# Antibody Fv variants against HypA

The target is the bacterial hydrogenase maturation factor HypA.

Target sequence: MHEASITESLLSLALEKATEAQAKKIISINLVVGELSGVVGDCVQFYFDAISRGTIADGAKLCFETKPTQIRCRKCQSVFTPADHEWSCPQCHETSVEIVTGRECYMESIEVE

Starting Fv, numbered sequentially along each chain: VH: QVQLQESGPGLVKPSETLSLTCTVSGFTVNYYQMHWVRQAPGKGLEWLGVIFYNGDTTYNTPFTSRLTISVDTSKNQFSLKLSSVTAADTAVYYCARSLPMTFDHWGQGTLVTVSS VL: EIVLTQSPDFQSVTPKEKVTITCRASQSLGSTLHWYQQKPDQSPKLLIKHASTLQSGIPSRFSGSGSGTDFTLTINSLEAEDAATYYCQQEHLFIWTFGQGTKLEIK

Predicted structure:
């Protein structure tokens, strides 16, 4: 259960941050999620609603910023965003590429009372 | 560093009230779900109840008439009171924190003996 | 109330052998069944979440499987330090319950 494990880690981290801030309630949690992370935002929110019950994160809204995939051609070093899951370099048609962005998954901030 | 520590009398007379306190450090007690779990000598684990961030409680069915769990946020403590005890209430009592389906941190446990 | 029934209650085992412990739930849990280890005079320790997710720091010889009502904890090559009592646990609608426990001893 990829989303359940991520969501439990998210809850744990948010509660630790709230402790450091001496917060009374967590209102929202801002997340940065790459397209390649495997994270489905609606699934994370539904799991989060279930597991946050009875904590100060109960009812907190998850706000997702999605990072697009950017890849680099290893032959010509062009950085591009793949279209329609096409990963060939648009300049030289090379298929040997490396991922630059799109694998992010982290909590950027929390809003508290 | 997260720590939980039970305290209270080790001996309670039948028909009296068993009273225990759990002192926590490394986190704020009312941010989490906080639990009492007991274990009679040579027996298995028995969940007693939970107190939530807002003071609401849920108790295991056999204990609903005898059990009170409360929190003192100023001392970062929560407590258990179990009324009308009998020898069947002799057990090691643990306080524990959950997140939220599983117990991630436990106290060391304290033995309470109910005896004349 | 969901009742968790473990099998066996007790097992005397030889080091290096495979050990299997079962937990049966009175209702379907999906995969929300968790396993704990309790060594003598110690507090319980979480081993496995959600039927099969091994917790950090737990040796890879431990594994879990199952869904619905039937769940299994496996120790593939028993070590002497694994002598302990094992509990399954679930939570449903803010009620937590444990199985009755399975005690493993070394022959």
């Amino acid at each position: 259960m990829h989303e359940a494990s991520i969501t439990e880690s998210l809850l744990s981290l948010a509660l630790e941050k709230a402790t450091e801030a001496q917060a009374k309630k967590i209102i929202s949690i801002n997340l940065v999620v790459g397209e390649l992370s495997g994270v489905v935002g609606d699934c994370v929110q539904f799991y989060f609603d279930a597991i946050s019950r009875g904590t100060i994160a109960d009812g907190a809204k998850l706000c997702f910023e999605t990072k697009p995939t950017q890849i680099r051609c290893r032959k010509c070093q062009s950085v591009f965003t793949p279209a329609d899951h096409e990963w060939s370099c648009p300049q030289c048609h090379e298929t040997s590429v490396e991922i630059v962005t799109g694998r992010e998954c982290y909590m950027e901030s929390i809003e508290v009372e | 560093q997260v720590q939980l520590q039970e305290s209270g009398p080790g001996l309670v007379k039948p028909s009296e009230t068993l009273s225990l306190t759990c002192t926590v450090s490394g986190f704020t007690v009312n941010y989490y779900q906080m639990h009492w779990v007991r274990q009679a000598p040579g027996k298995g684990l028995e969940w007693l109840g939970v107190i939530f961030y807002n003071g609401d409680t849920t108790y295991n069915t056999p204990f609903t008439s005898r059990l009170t769990i409360s929190v003192d946020t100023s001392k970062n403590q929560f407590s258990l009171k179990l009324s009308s005890v009998t020898a069947a209430d002799t057990a090691v009592y643990y306080c524990a924190r959950s997140l939220p389906m599983t117990f991630d941190h436990w106290g060391q446990g304290t033995l309470v003996t109910v005896s004349s | 109330e969901i009742v968790l029934t473990q099998s066996p209650d007790f097992q005397s085992v030889t080091p290096k052998e495979k050990v299997t412990i079962t937990c049966r739930a009175s209702q379907s849990l999906g995969s929300t069944l968790h396993w704990y280890q309790q060594k003598p005079d110690q507090s319980p320790k979480l081993l496995i979440k959600h039927a099969s997710t091994l917790q950090s720091g737990i040796p890879s010889r431990f594994s879990g499987s199952g869904s619905g009502t039937d769940f299994t904890l496996t120790i593939n090559s028993l070590e002497a330090e694994d002598a302990a009592t094992y509990y399954c646990q679930q939570e449903h609608l803010f009620i937590w319950t444990f199985g009755q426990g399975t005690k493993l001893e070394i022959k």

All structures and binding outcomes are computed predictions, with no experimental support.

## Heavy F52Y, light S31Y and F94Q

In the starting design, heavy F52 rests on target G54, light F94 lies against target R53, and light S31 has no stable contact. The mutant is a weaker predicted hit than the starting design, which remains the current lead. Its pose is uncertain, so contacts cannot explain the decline.

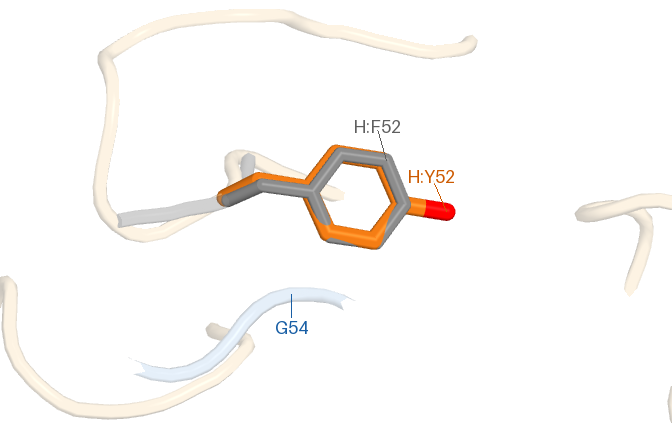
Heavy F52Y beside target G54, with the old side chain gray, the new one orange and the target blue. Each close-up shows one of several predicted models, with close polar atoms joined by dashes; the discussion ignores those that don't recur across predictions.

## Heavy T102R

Heavy T102, in CDR-H3, makes no lasting contact with the target. For T102R, binding is expected to rise sharply, and the mutant becomes the current lead. The arginine forms a salt bridge with target E8. Its long, positively charged side chain probably reaches a carboxylate that threonine is too short to engage.

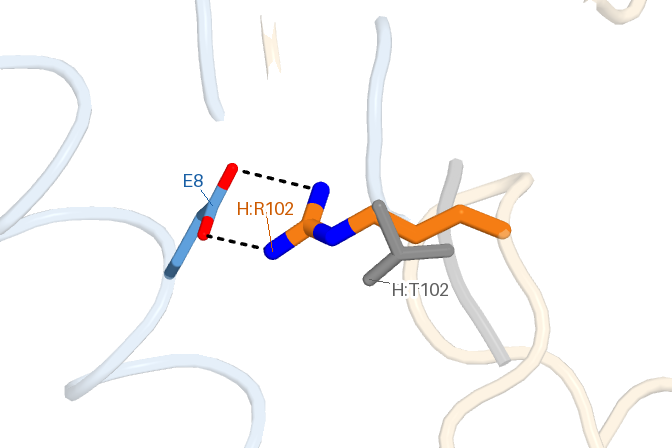
Heavy T102R with target E8.

## Heavy Y32L, Y53T and R102N

Heavy Y32 contacts target L15, and heavy R102 pairs with target E8. Heavy Y53, in CDR-H2, covers target K25, G54, T55 and I56 and shares a backbone hydrogen bond with G54. Relative to the current lead, predicted affinity is greatly lowered. No reliable pose emerges, but smaller side chains and the lost charge plausibly weaken several anchors together.

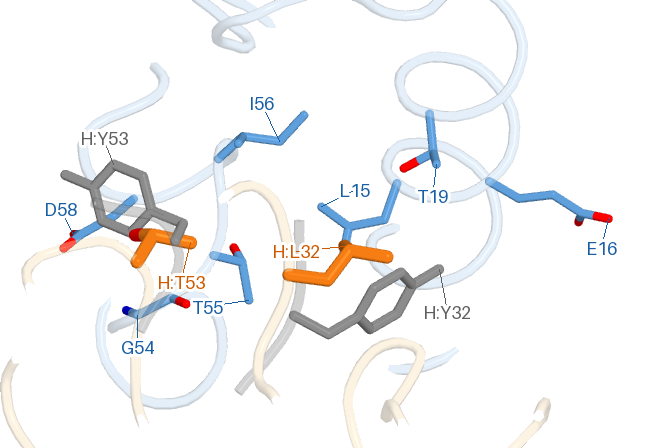
Heavy Y53T and Y32L near target L15, G54, T55 and I56.

## Heavy Y32F and L99H, light K49H

Heavy Y32 meets target L15, heavy L99 lies along helical target residues L11, S12 and L15, and light framework K49 grazes target E8. Together these mutations strongly disfavor predicted binding.

Heavy F32 keeps its contact, while heavy H99 hydrogen-bonds to target S12 but leaves L15. Light H49 has no stable partner, and light H50 loses its hydrogen bond to target E8. The new polar bond apparently does not repay these losses.

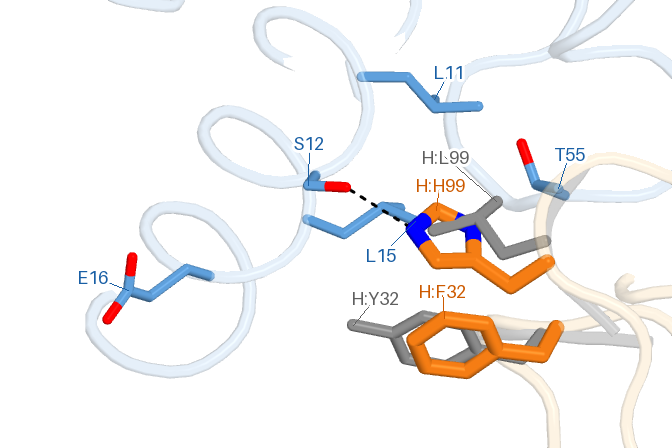
Heavy L99H and Y32F near target L11, S12 and L15.

## Heavy Y53F, P100Y and M101T

Heavy Y53 covers the target's G54 loop, heavy P100 sits against target E8 and I51, and heavy M101 brushes target A50 and R53. This mutant's modelled binding is much weaker than that of the current lead. Its placement is unresolved, although exchanging a compact, rigid proline for tyrosine could distort CDR-H3.

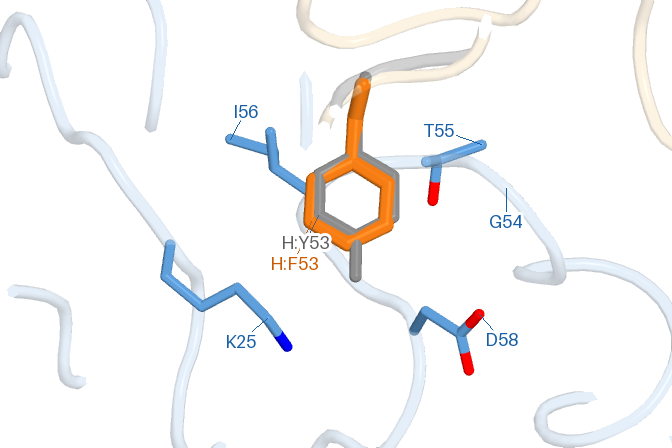
Heavy Y53F with target K25, G54, T55 and I56.

## Heavy Q33M, F52R and R102Y

Heavy Q33 hydrogen-bonds to the backbone of target R53 and, like heavy F52, contacts target G54. Heavy R102 pairs with target E8. The mutant is a stronger predicted hit than the current lead, and all three mutations carry forward.

Heavy M33 lies against target R53 and G54, heavy R52 retains the G54 contact, and heavy Y102 both packs against and hydrogen-bonds to target E8. Light E91 gains a salt bridge with target R53. These gains may offset the lost charge pair, though no single mutation can be credited.

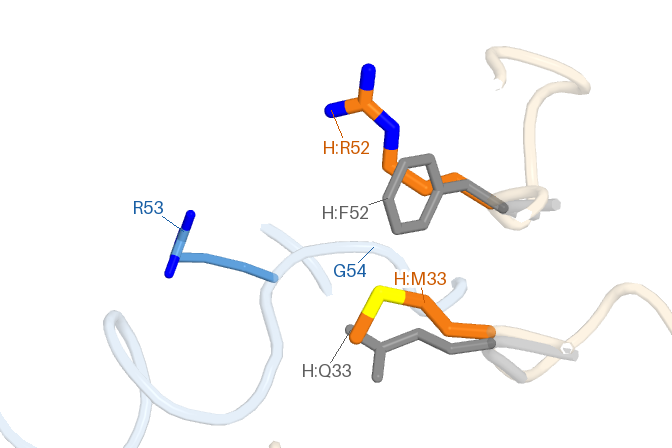
Heavy Q33M and F52R beside target R53 and G54.

## Heavy Y31I and M101E, light L93Y

Heavy Y31, in CDR-H1, contacts target A18, T19, A23 and I56, hydrogen-bonding to the backbones of A18, A23 and I56. Heavy M101 rests on target I51 and R53, while light L93 has no consistent partner. For these mutations, binding is expected to fall steeply.

Heavy I31 loses the bonds to target A18 and A23, heavy E101 only grazes target R53, and light Y93 adds no contact. Heavy M33 and L99 also lose packing. Glutamate seems a poor substitute for methionine's nonpolar surface, even beside an arginine.

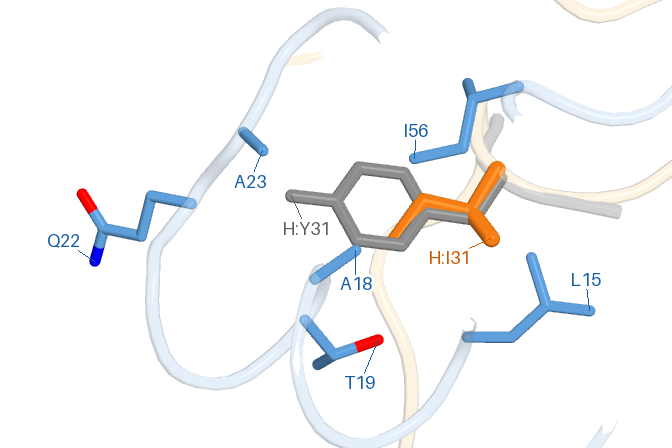
Heavy Y31I among target A18, T19, A23 and I56.

## Heavy M101T and Y102N, light E91T

Heavy M101 contacts target I51 and R53, heavy Y102 engages target E8, and light E91 pairs with target R53. Relative to the current lead, computed affinity is much reduced. No dependable pose is available, but the shorter replacements may fail to reach their partners.

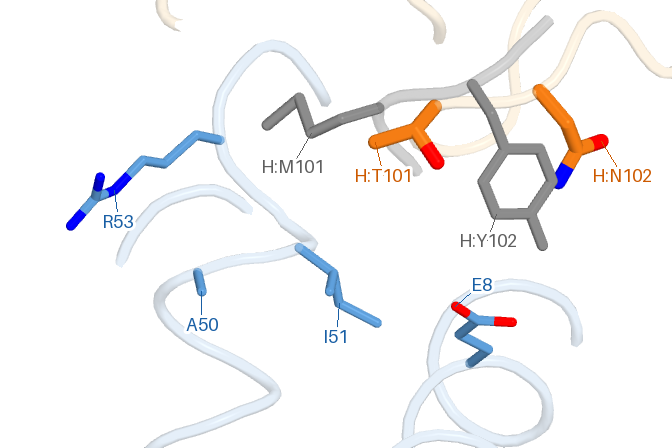
Heavy M101T and Y102N near target E8, I51 and R53.

## Heavy Y31H, R52K and Y102R

Heavy Y31 bonds to the target backbone at A18, A23 and I56, heavy R52 touches target G54, and heavy Y102 hydrogen-bonds to target E8. The combined mutations favor predicted binding, and this mutant becomes the current lead.

Heavy H31 keeps the bonds to target A23 and I56, heavy K52 stays on target G54, and heavy R102 restores its salt bridge with target E8. Salt bridges from light K49 to target E8 and light E91 to target R53 disappear, as does heavy M33's contact with R53. The restored arginine may help, but contacts alone do not explain the net gain.

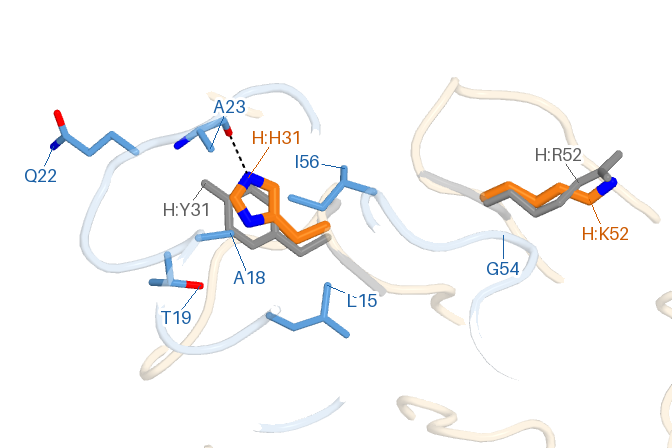
Heavy Y31H and R52K with target A18, A23, G54 and I56.

## Heavy T28N and Y53S, light H50K

Heavy T28 grazes target T19, heavy Y53 spans target K25 and the G54 loop, and light H50 hydrogen-bonds to target E8. Predicted binding for this mutant is far weaker than for the current lead.

Heavy N28 remains peripheral. Heavy S53 adds hydrogen bonds to the loop's backbone, and light K50 and E91 form salt bridges with target E8 and R53, respectively. However, heavy S53 loses packing against target K25 and G54, and heavy L99 and M101 also shed contacts. Extra polar bonds seem unable to replace that close fit.

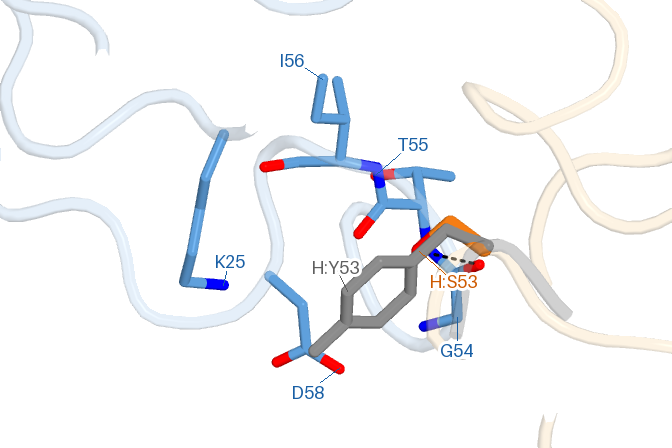
Heavy Y53S beside target K25, G54, T55 and I56.

## Heavy Y53W, L99I and R102Y

Heavy Y53 lies on the target's G54 loop, heavy L99 contacts target L11, S12 and L15, and heavy R102 pairs with target E8. The mutant is a weaker predicted hit than the current lead.

Heavy W53 preserves the tyrosine's contacts, heavy I99 loses target S12, and heavy Y102 hydrogen-bonds to target E8. Although light K49 and E91 regain their salt bridges, poorer helix packing or the loss of arginine may outweigh them.

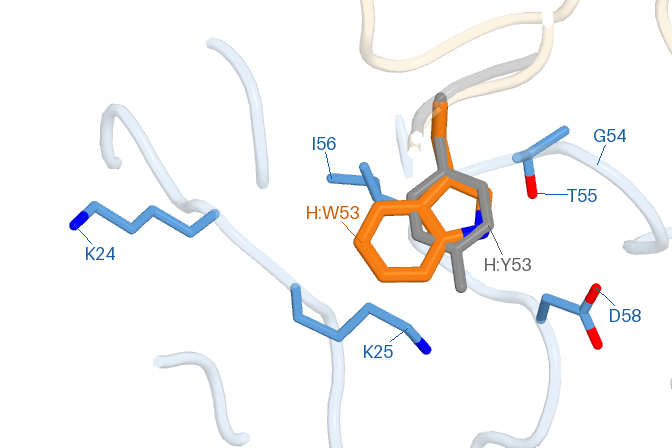
Heavy Y53W near target K25, G54, T55 and I56.

## Heavy Y53I, L99D and R102E

Heavy Y53, L99 and R102 engage the target's G54 loop, L11 helix and E8, respectively. For these mutations, binding is expected to drop sharply. The pose is uncertain, but heavy E102 would likely repel target E8, and heavy D99 would put a charge against leucines.

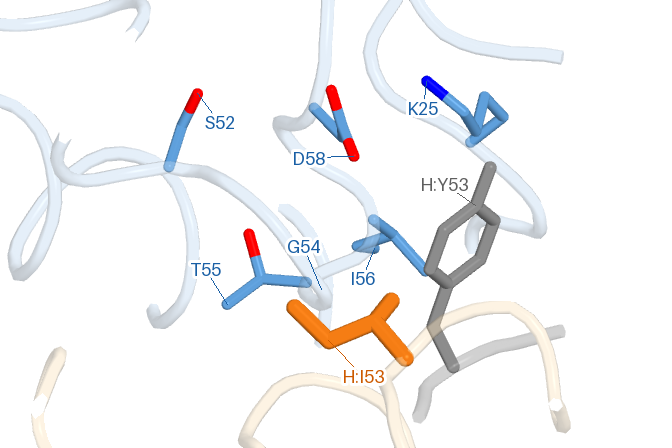
Heavy Y53I, overlaid on the earlier design's pose, near target K25, G54 and I56.

## Heavy F27H and L99Q, light F94W

Heavy F27 brushes target T19, heavy L99 rests on target L11, S12 and L15, and light F94 contacts target R53. Relative to the current lead, predicted affinity is lowered.

Heavy H27 stays marginal, heavy Q99 keeps both leucine contacts and hydrogen-bonds to target S12, and light W94 extends to target G54. Heavy Y53 and light E91 also gain contacts, so the decline has no obvious structural cause. Burying a polar amide against leucines may be costly.

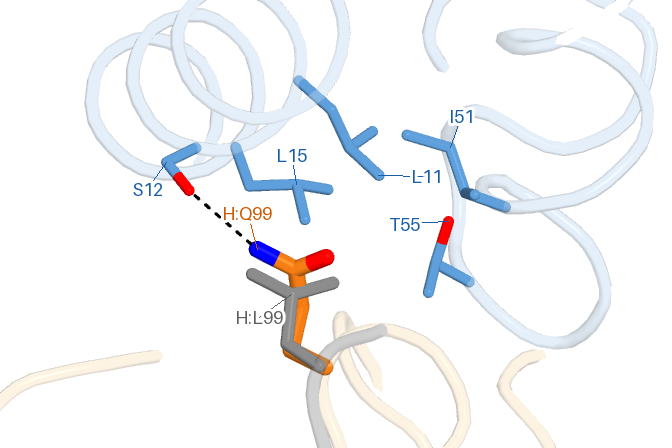
Heavy L99Q with target L11, S12 and L15.

## Heavy Y32F, Y53T and L99I

Heavy Y32 and L99 meet the target helix around L15, while heavy Y53 covers the target's G54 loop. These mutations strongly disfavor modelled binding. No clear pose results. Loss of the ring at heavy position 53 is a plausible cause, since the other mutations are more conservative.

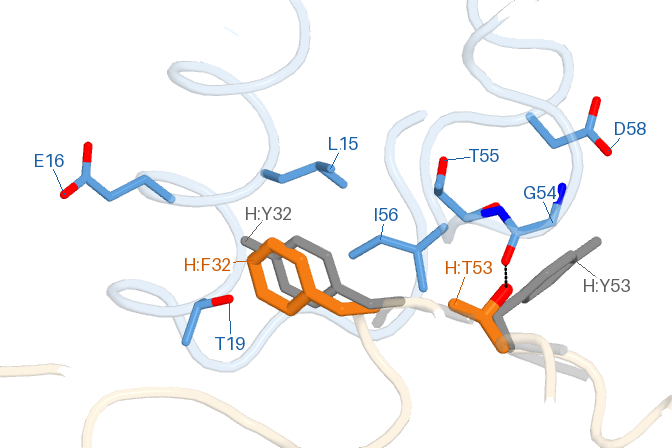
Heavy Y53T and Y32F near target L15, G54, T55 and I56.

## Heavy Y53Q

Heavy Y53 lies across target K25, G54, T55 and I56. Predicted binding of the Y53Q mutant is far weaker than that of the current lead. The complex cannot be placed reliably, but this single mutation isolates the position's importance. A flexible amide probably cannot replace the ring's broad packing surface.

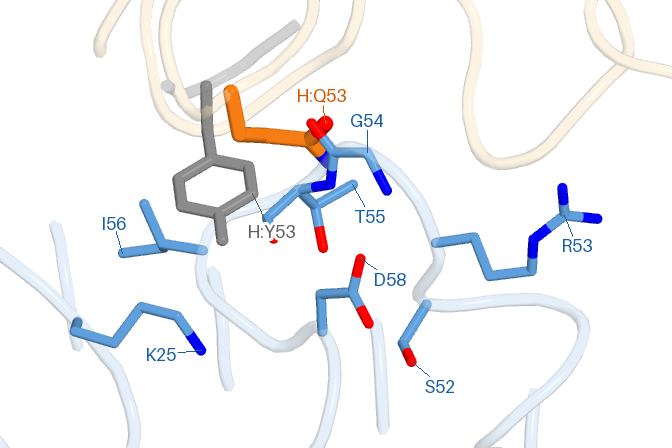
Heavy Y53Q, overlaid on the earlier design's pose, near target K25, G54, T55 and I56.

## Heavy T28H, H31M and P100F

Heavy T28 grazes target T19, heavy H31 contacts target A18 and I56 and bonds to the A23 backbone, and heavy P100 meets target E8 and I51. The mutant is a weaker predicted hit than the current lead.

Heavy H28 remains peripheral, and heavy M31 gains target L15 and T19 but loses the A23 bond. Heavy F100 reaches target L11, while heavy L99 loses target S12 and L15, suggesting that the new side chains displace it.

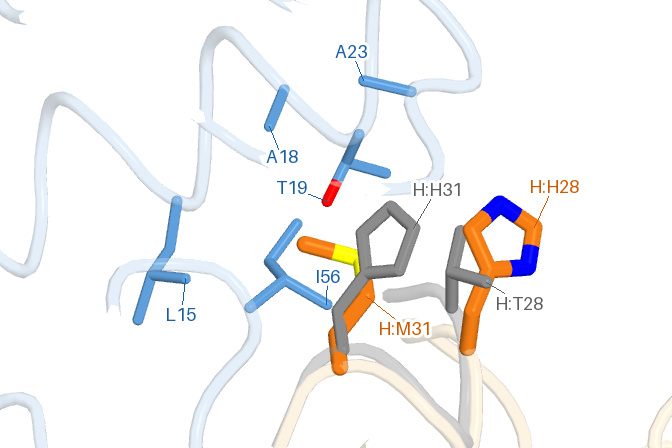
Heavy H31M and T28H among target L15, A18, T19, A23 and I56.

## Heavy Y32W and P100E, light H50L

Heavy Y32 touches target L15, heavy P100 abuts target E8 and I51, and light H50 hydrogen-bonds to target E8. For this combination, binding is expected to fall greatly. The geometry is unresolved, but adding an acid near target E8 while removing its hydrogen-bond partner is probably unfavorable.

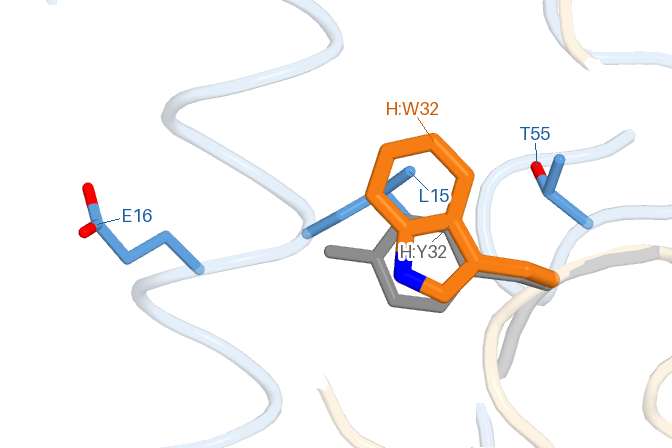
Heavy Y32W beside target L15, E16 and T55.

## Heavy L99M and P100I, light F94Y

Heavy L99 lines the target helix, heavy P100 contacts target E8 and I51, and light F94 rests on target R53. Relative to the current lead, computed affinity is greatly lowered. No trustworthy pose explains this, although CDR-H3 may need a particular shape as well as hydrophobicity.

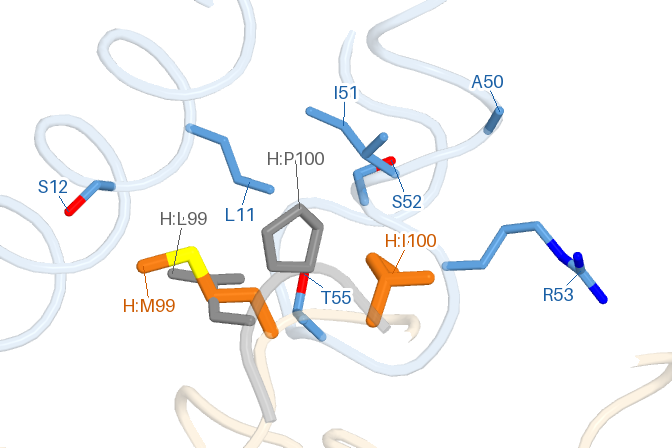
Heavy L99M and P100I, overlaid on the earlier design's pose, near target L11, S12 and I51.

## Heavy Y31H, Q33M, F52K and T102R

The best design overall carries these four mutations and an unchanged light chain. Its modelled interface is confident, and its predicted binding is far stronger than that of the starting design.

Final Fv: VH: QVQLQESGPGLVKPSETLSLTCTVSGFTVNHYMMHWVRQAPGKGLEWLGVIKYNGDTTYNTPFTSRLTISVDTSKNQFSLKLSSVTAADTAVYYCARSLPMRFDHWGQGTLVTVSS VL: EIVLTQSPDFQSVTPKEKVTITCRASQSLGSTLHWYQQKPDQSPKLLIKHASTLQSGIPSRFSGSGSGTDFTLTINSLEAEDAATYYCQQEHLFIWTFGQGTKLEIK

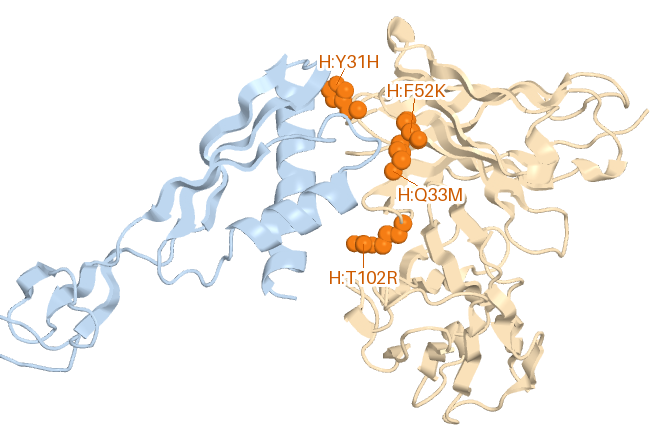
The final complex, with the target pale blue, the binder pale orange and side chains that differ from the start as orange spheres.

## What the predictions favor against HypA

The clearest preferences come from single mutations. The predictions favor arginine at heavy 102, paired with target E8, and tyrosine at heavy 53, spread over target K25 and the G54 loop. In combined mutants, tyrosine at heavy 102 also engages E8, and tryptophan at heavy 53 keeps the loop contacts, but neither shows an advantage of its own.

The remaining preferences rest on grouped mutations and are less certain. Heavy L99 and P100 supply closely fitted nonpolar surfaces for target L11, L15 and I51, supported by heavy Y32. Heavy 31 appears to suit a ring that can hydrogen-bond to the target A23 backbone. Heavy M33 and K52 lie against target G54, heavy M101 and light F94 against target R53, and light H50 bonds to target E8.

The predictions argue against nonaromatic residues at heavy 53, polar residues at heavy 99, replacement of heavy P100, and acids near target E8. Added hydrogen bonds or salt bridges do not reliably compensate for lost packing.